# Swaps in a nanobody against ComR

The target is the HTH-type transcriptional repressor ComR from Pseudovibrio.

Target sequence: MHVETISPDIEAMLEASVKMFWKRGYESTSLDDVVDAMGVPHEFVEGAFSNKEELYAAATRWYLQNYGRRLLSGFAMHSNCCDAIRVALYECIDVLCDKTESDGCLLSSGLLEISTQDSILTREITDLRNTMVVAITRKLTDCKESLKTGTDIETLARFYAATLQGLASQCKDGAKKEQLYRVVDMSMKVLDSYRIN

Starting nanobody, numbered sequentially along the chain: QVQLQESGGGLVQAGGSLRLSCAASGNISKYSPMGWYRQAPGKEREFVAAIVGPEYIIYADSVKGRFTISRDNAKNTVYLQMNSLKPEDTAVYYCASGGYLYWGQGTQVTVSS

Every structure and outcome here is a computed prediction, untested by experiment.

## CDR2 and CDR3

In the binder's CDR2, V52 rests on target R86 and Y90, while P54 has no steady partner. What does V52→Y/P54→L do?

Predicted affinity is lower than at the start. The model cannot place the binder reliably, so contacts offer no explanation.

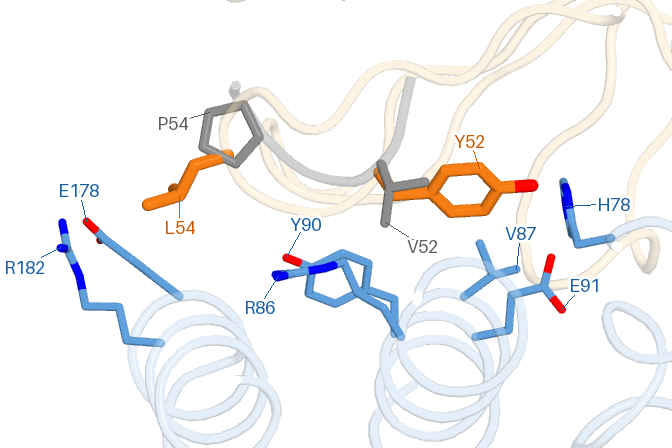
V52→Y/P54→L near target R86, V87 and Y90, with old side chains gray, new ones orange and target residues blue. Dashes in these pictures mark polar contacts in a single prediction; the text goes by what most predictions agree on, which may be fewer bonds.

In CDR3, Y100 lies against target G74, M77 and H78, hydrogen-bonding to the last. How does Y100→R fare?

The swap is predicted to be helpful and is kept. The binder shifts, and R100 forms a salt bridge with target E91 and hydrogen bonds to S73 and the R70 backbone. Arginine's reach and charge probably outweigh the loss of binder G99's backbone bonds.

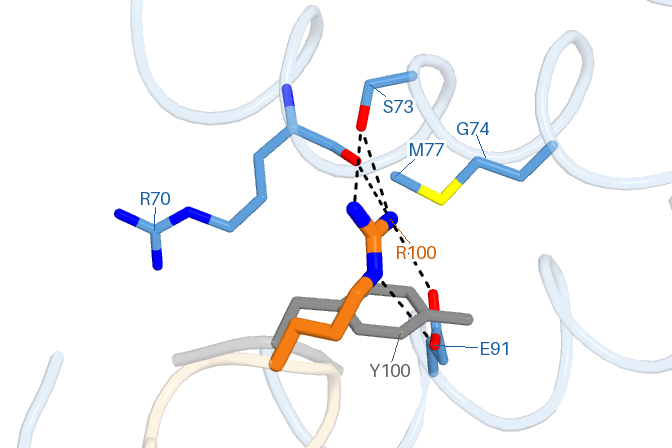
Y100→R by target R70, S73 and E91, with the old binder overlaid on the new pose.

## Across the three loops

P33 in CDR1 touches target Y90, P54 is free, and L101 in CDR3 meets target V95, D98 and E101. What follows from P33→S/P54→L/L101→R?

Predicted affinity is higher, making this the best design so far. S33 hydrogen-bonds to target D94, L54 reaches E178, Y181 and R182, and R101 forms salt bridges with D98 and D103. Hydrogen-bond donors and positive charge plausibly suit this acidic patch, though no single swap can take the credit.

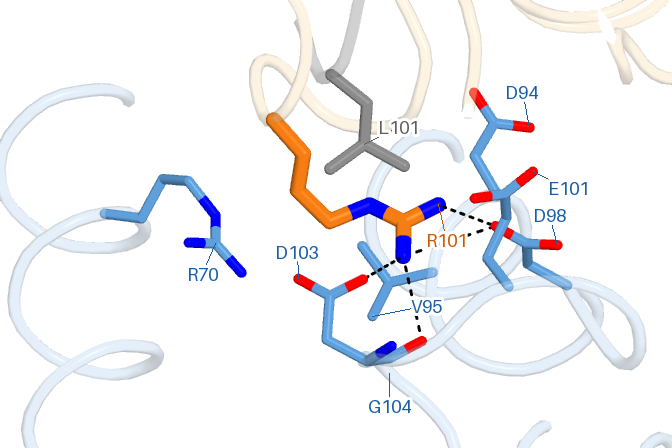
L101→R among target R70, V95, D98 and D103.

Those S33 and L54 contacts are now in place, and binder Y102 hydrogen-bonds to target E101. What about S33→N/L54→I/Y102→V?

This design is inferior by the score. N33 still bonds to target D94, but I54 loses E178 and V102 has no steady contact. Either loss could contribute.

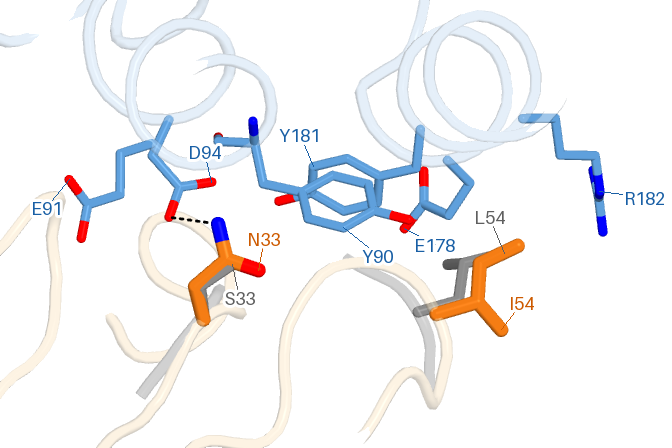
S33→N/L54→I near target D94, Y181 and R182.

In CDR2, I58 sits against target D83. Does I58→L matter?

It is predicted to be harmless but no better, so I58 stays. Leucine keeps target D83 and adds V87, while binder F47 loses target M77. The two similarly sized side chains seem interchangeable here.

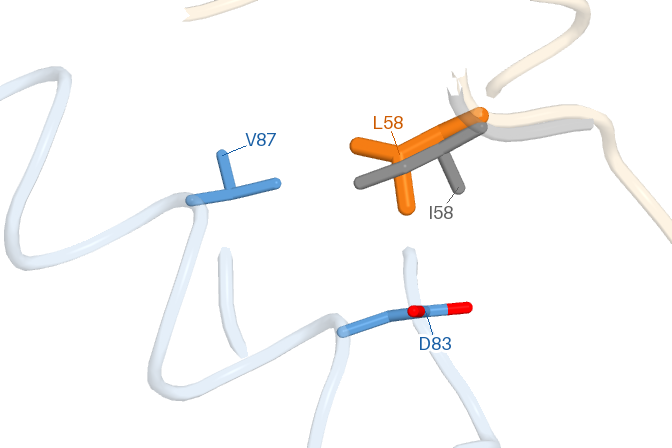
I58→L beside target D83 and V87.

L54 still touches target E178, Y181 and R182, and Y102 still bonds to target E101. Where does L54→I/Y102→G lead?

Predicted affinity is far lower. I54 loses target R182, G102 has no steady partner, and binder R100 and R101 each lose a polar interaction. The previous I54 design suffered less, hinting that glycine loosens CDR3, although the two also differ at 33.

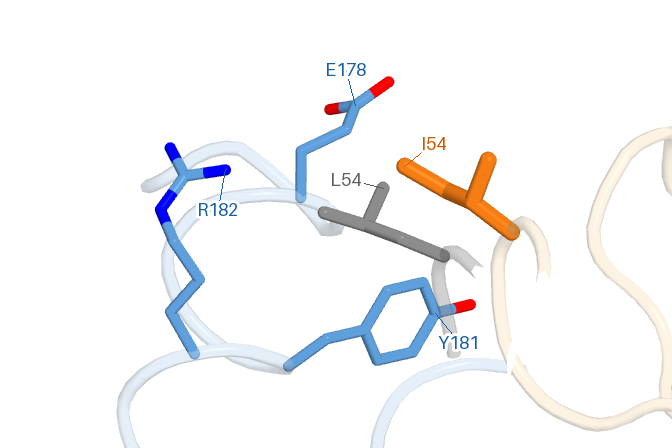
L54→I against target E178, Y181 and R182.

## Around the target's Y90 and E91

G53 in CDR2 only grazes target Y90 and Y181. What is the effect of G53→L?

It is predicted to be very harmful. L53 settles against target E178 and Y181, and binder L54 loses both. A side chain here may displace its neighbor or disturb a turn that relies on glycine's flexibility.

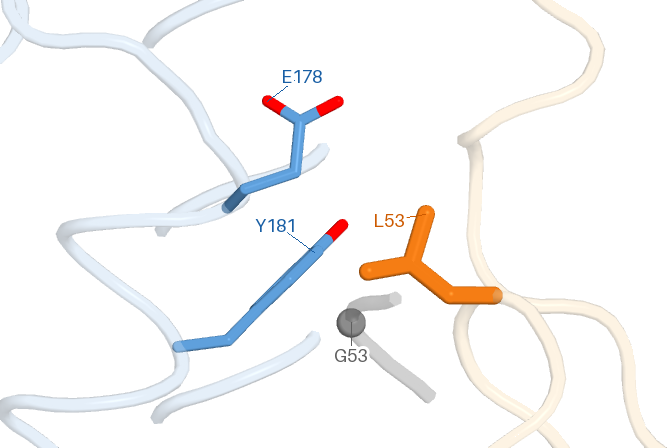
L53 from G53→L beside target E178 and Y181, with the old binder overlaid on the new pose.

With G53 skimming that same surface and Y102 bonded to target E101, how does G53→S/Y102→D compare?

It is far inferior by the score, and no dependable pose emerges. Even serine may disturb the turn, or aspartate may be repelled by the acidic patch; this step cannot separate the two.

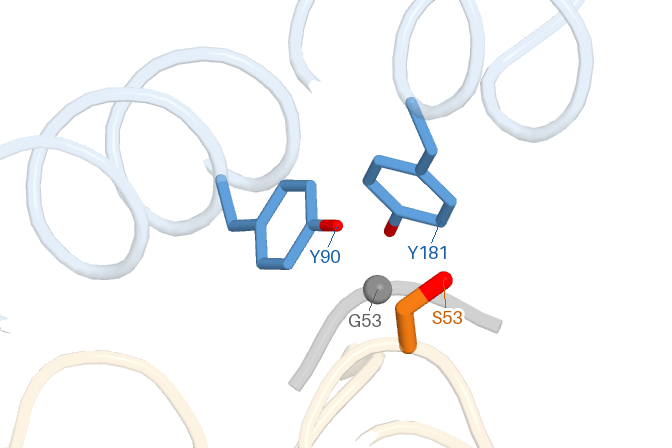
G53→S near target Y90 and Y181.

Binder R100 engages target R70, S73 and E91. What happens with R100→G?

Predicted affinity is much lower. Glycine holds none of these partners, and binder R101 loses target V95 and sits near the like-charged R70. This lone swap suggests that R100 anchors the loop.

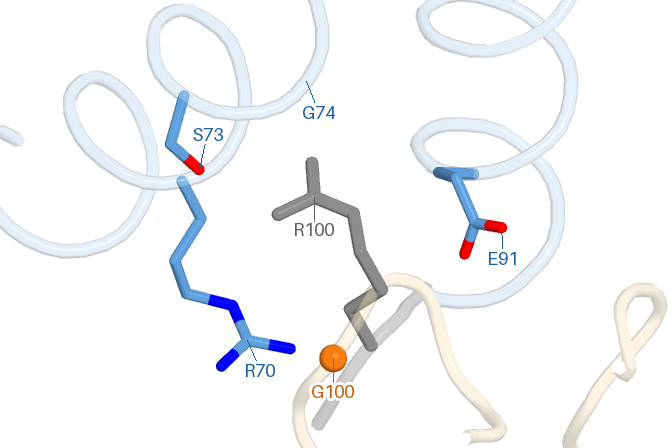
R100→G beside target R70, S73 and E91.

Binder V52 now touches target Y90, and I58 touches D83. What comes of V52→Y/I58→L?

The pair is superior by the score and is carried forward. Y52 spans target V87 and Y90, while L58 stays on D83. Since I58→L alone changed little, the ring's broader nonpolar contact is the likelier cause. Y52 also appeared in the first step's poorer design, so its value may depend on the surrounding residues.

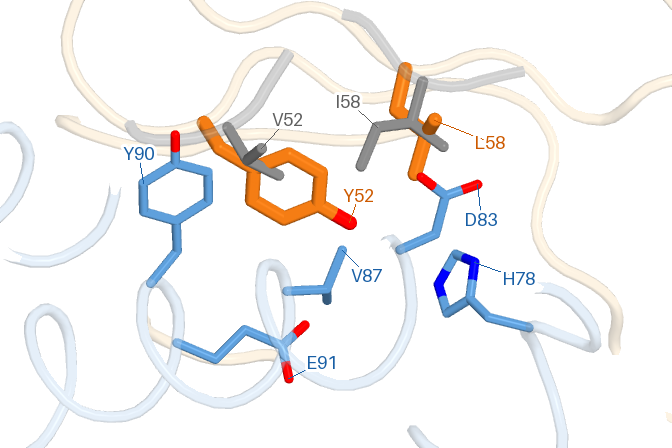
V52→Y/I58→L along target D83, V87 and Y90.

## CDR1 and the neighboring loops

I28 in CDR1 has no steady target partner. Does I28→L make a difference?

Predicted affinity is essentially unchanged, and I28 is retained. Leucine finds no partner either, so this position probably contributes little directly.

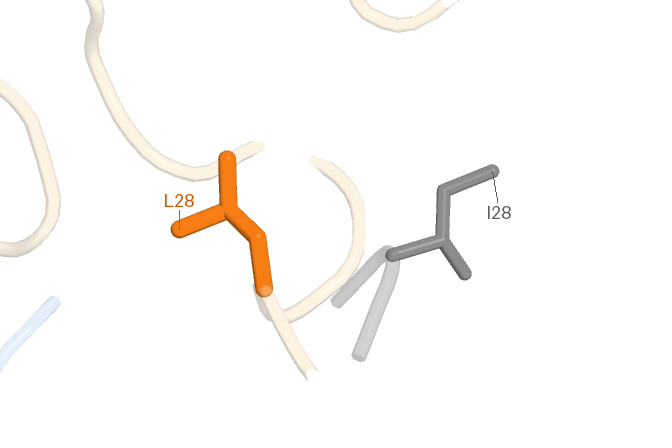
I28→L with the old binder overlaid on the new pose and no target residue close enough to draw.

Binder S32 hydrogen-bonds to target K177, and G53 grazes Y181. Binder R101 lies along target R70 and V95, bonding to the D94 backbone and pairing with D98. What does S32→K/G53→W/R101→F bring?

The trio is predicted to be very harmful. K32 has no steady contact, W53 meets target E178 and Y181, and F101 touches Y67, R70 and V95 but cannot form a salt bridge. Lost polar bonds and bulk at 53 are both plausible causes.

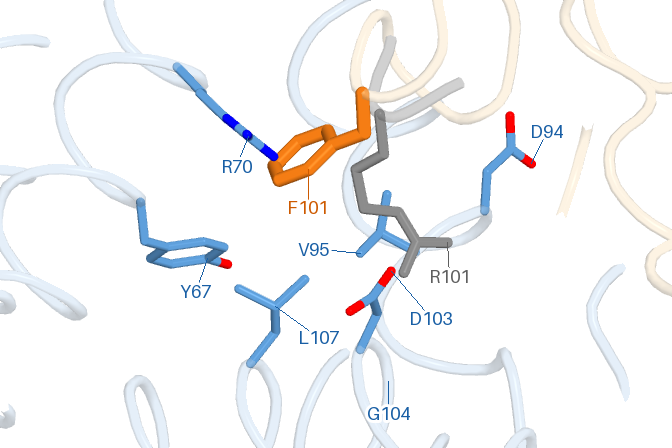
R101→F among target Y67, R70 and V95.

Binder G99 lightly brushes target R70, E91, D94 and V95, while R101 holds its salt bridge to D98. How does G99→S/R101→L turn out?

Predicted affinity is far lower. The binder shifts, S99 touches target E91 and bonds to D94, and L101 keeps only R70. The missing charge, crowding at 99, or both may be responsible.

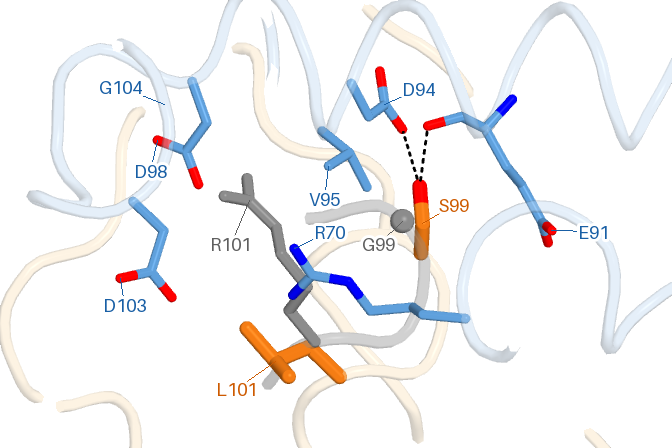
G99→S/R101→L near target R70, E91, D94 and D98.

Binder S33 bonds to target D94, and Y56 in CDR2 rests on R86 and Y90. What does S33→G/Y56→W change?

The two designs are about level by the score, so neither swap is adopted. G33 bonds to target D94 through its backbone, and W56 keeps the tyrosine's partners while adding V87. Preserving those contacts probably explains the tolerance.

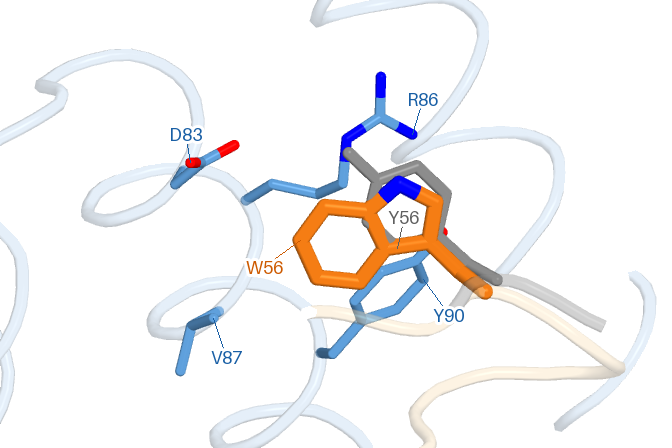
Y56→W beside target R86, V87 and Y90.

Binder Y52 covers target V87 and Y90, G53 skims Y181, and G99 brushes R70, E91, D94 and V95. What results from Y52→H/G53→H/G99→T?

The design is far inferior by the score. In a shifted pose, H52 gives up target V87 and bonds to D94, H53 meets K177 and Y181, and T99 reaches Y67 and the R70 backbone. Binder R100 loses its bond to target S73. Side chains at the two glycine sites may force a poorer fit despite the new contacts.

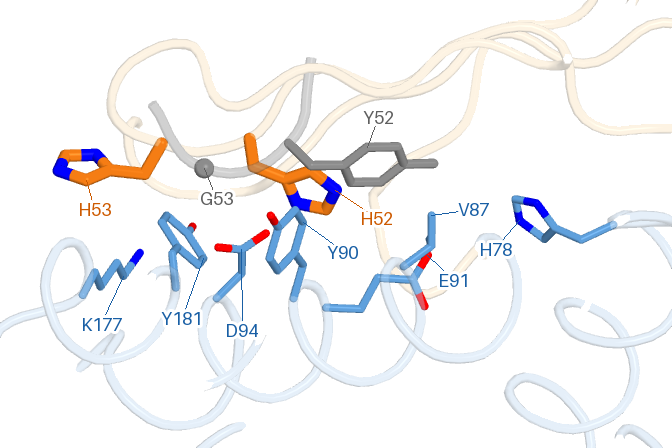
Y52→H/G53→H near target Y90, D94, K177 and Y181.

G53 and G99 make only those glancing contacts, whereas R100 engages target R70, S73 and E91. What about G53→F/G99→P/R100→S?

Predicted affinity is much lower, and the binder has no reliable placement. Contacts cannot explain this, although each of these positions was also changed in earlier poor designs.

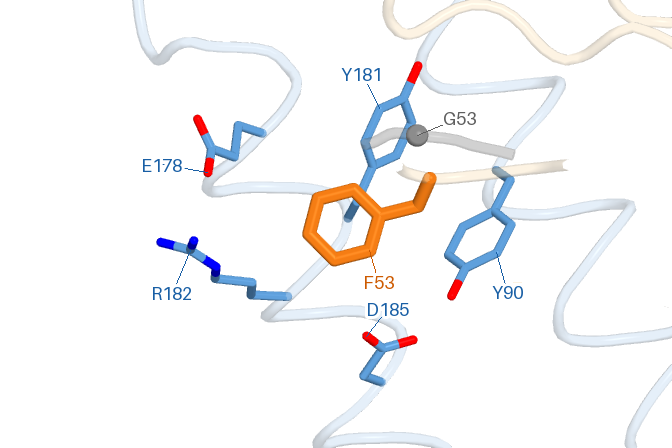
G53→F near target Y90, E178 and Y181.

## The whole interface

The best design overall carries P33→S/V52→Y/P54→L/I58→L/Y100→R/L101→R. Its modelled interface is confident, and its predicted affinity is far higher than at the start.

Final sequence: QVQLQESGGGLVQAGGSLRLSCAASGNISKYSSMGWYRQAPGKEREFVAAIYGLEYILYADSVKGRFTISRDNAKNTVYLQMNSLKPEDTAVYYCASGGRRYWGQGTQVTVSS

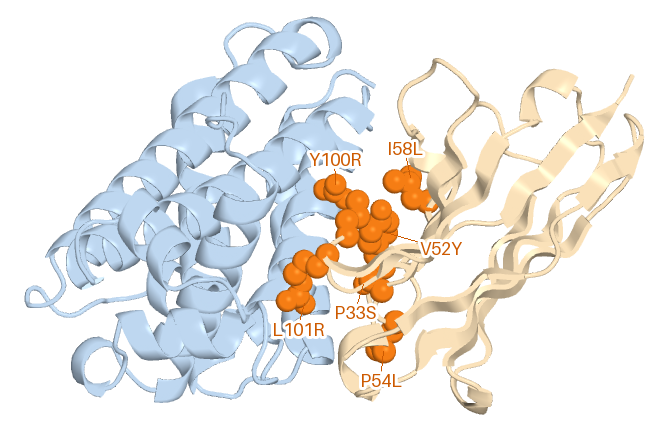
The final complex, with the target pale blue, the binder pale orange and side chains that differ from the start as orange spheres.

The predictions favor positive charge in CDR3. The clearest case is arginine at binder position 100, reaching target E91, S73 and the R70 backbone. Arginine at 101, facing target D98, and a small residue at 33 that can bond to D94 also appear suitable, though neither was tested alone.

In CDR2, the model favors tyrosine at 52 over target V87 and Y90, and leucine at 54 near E178. It accepts either tested aromatic at 56, against target R86 and Y90, and leucine or isoleucine at 58, against D83. The framework's Y37 and F47 cover target M77 but were never varied.

The predictions argue against removing either arginine or replacing G53, G99 or Y102. Every design that did so fared worse, although only R100→G and G53→L were tested singly. New contacts seem to help only when the loops keep their existing fit.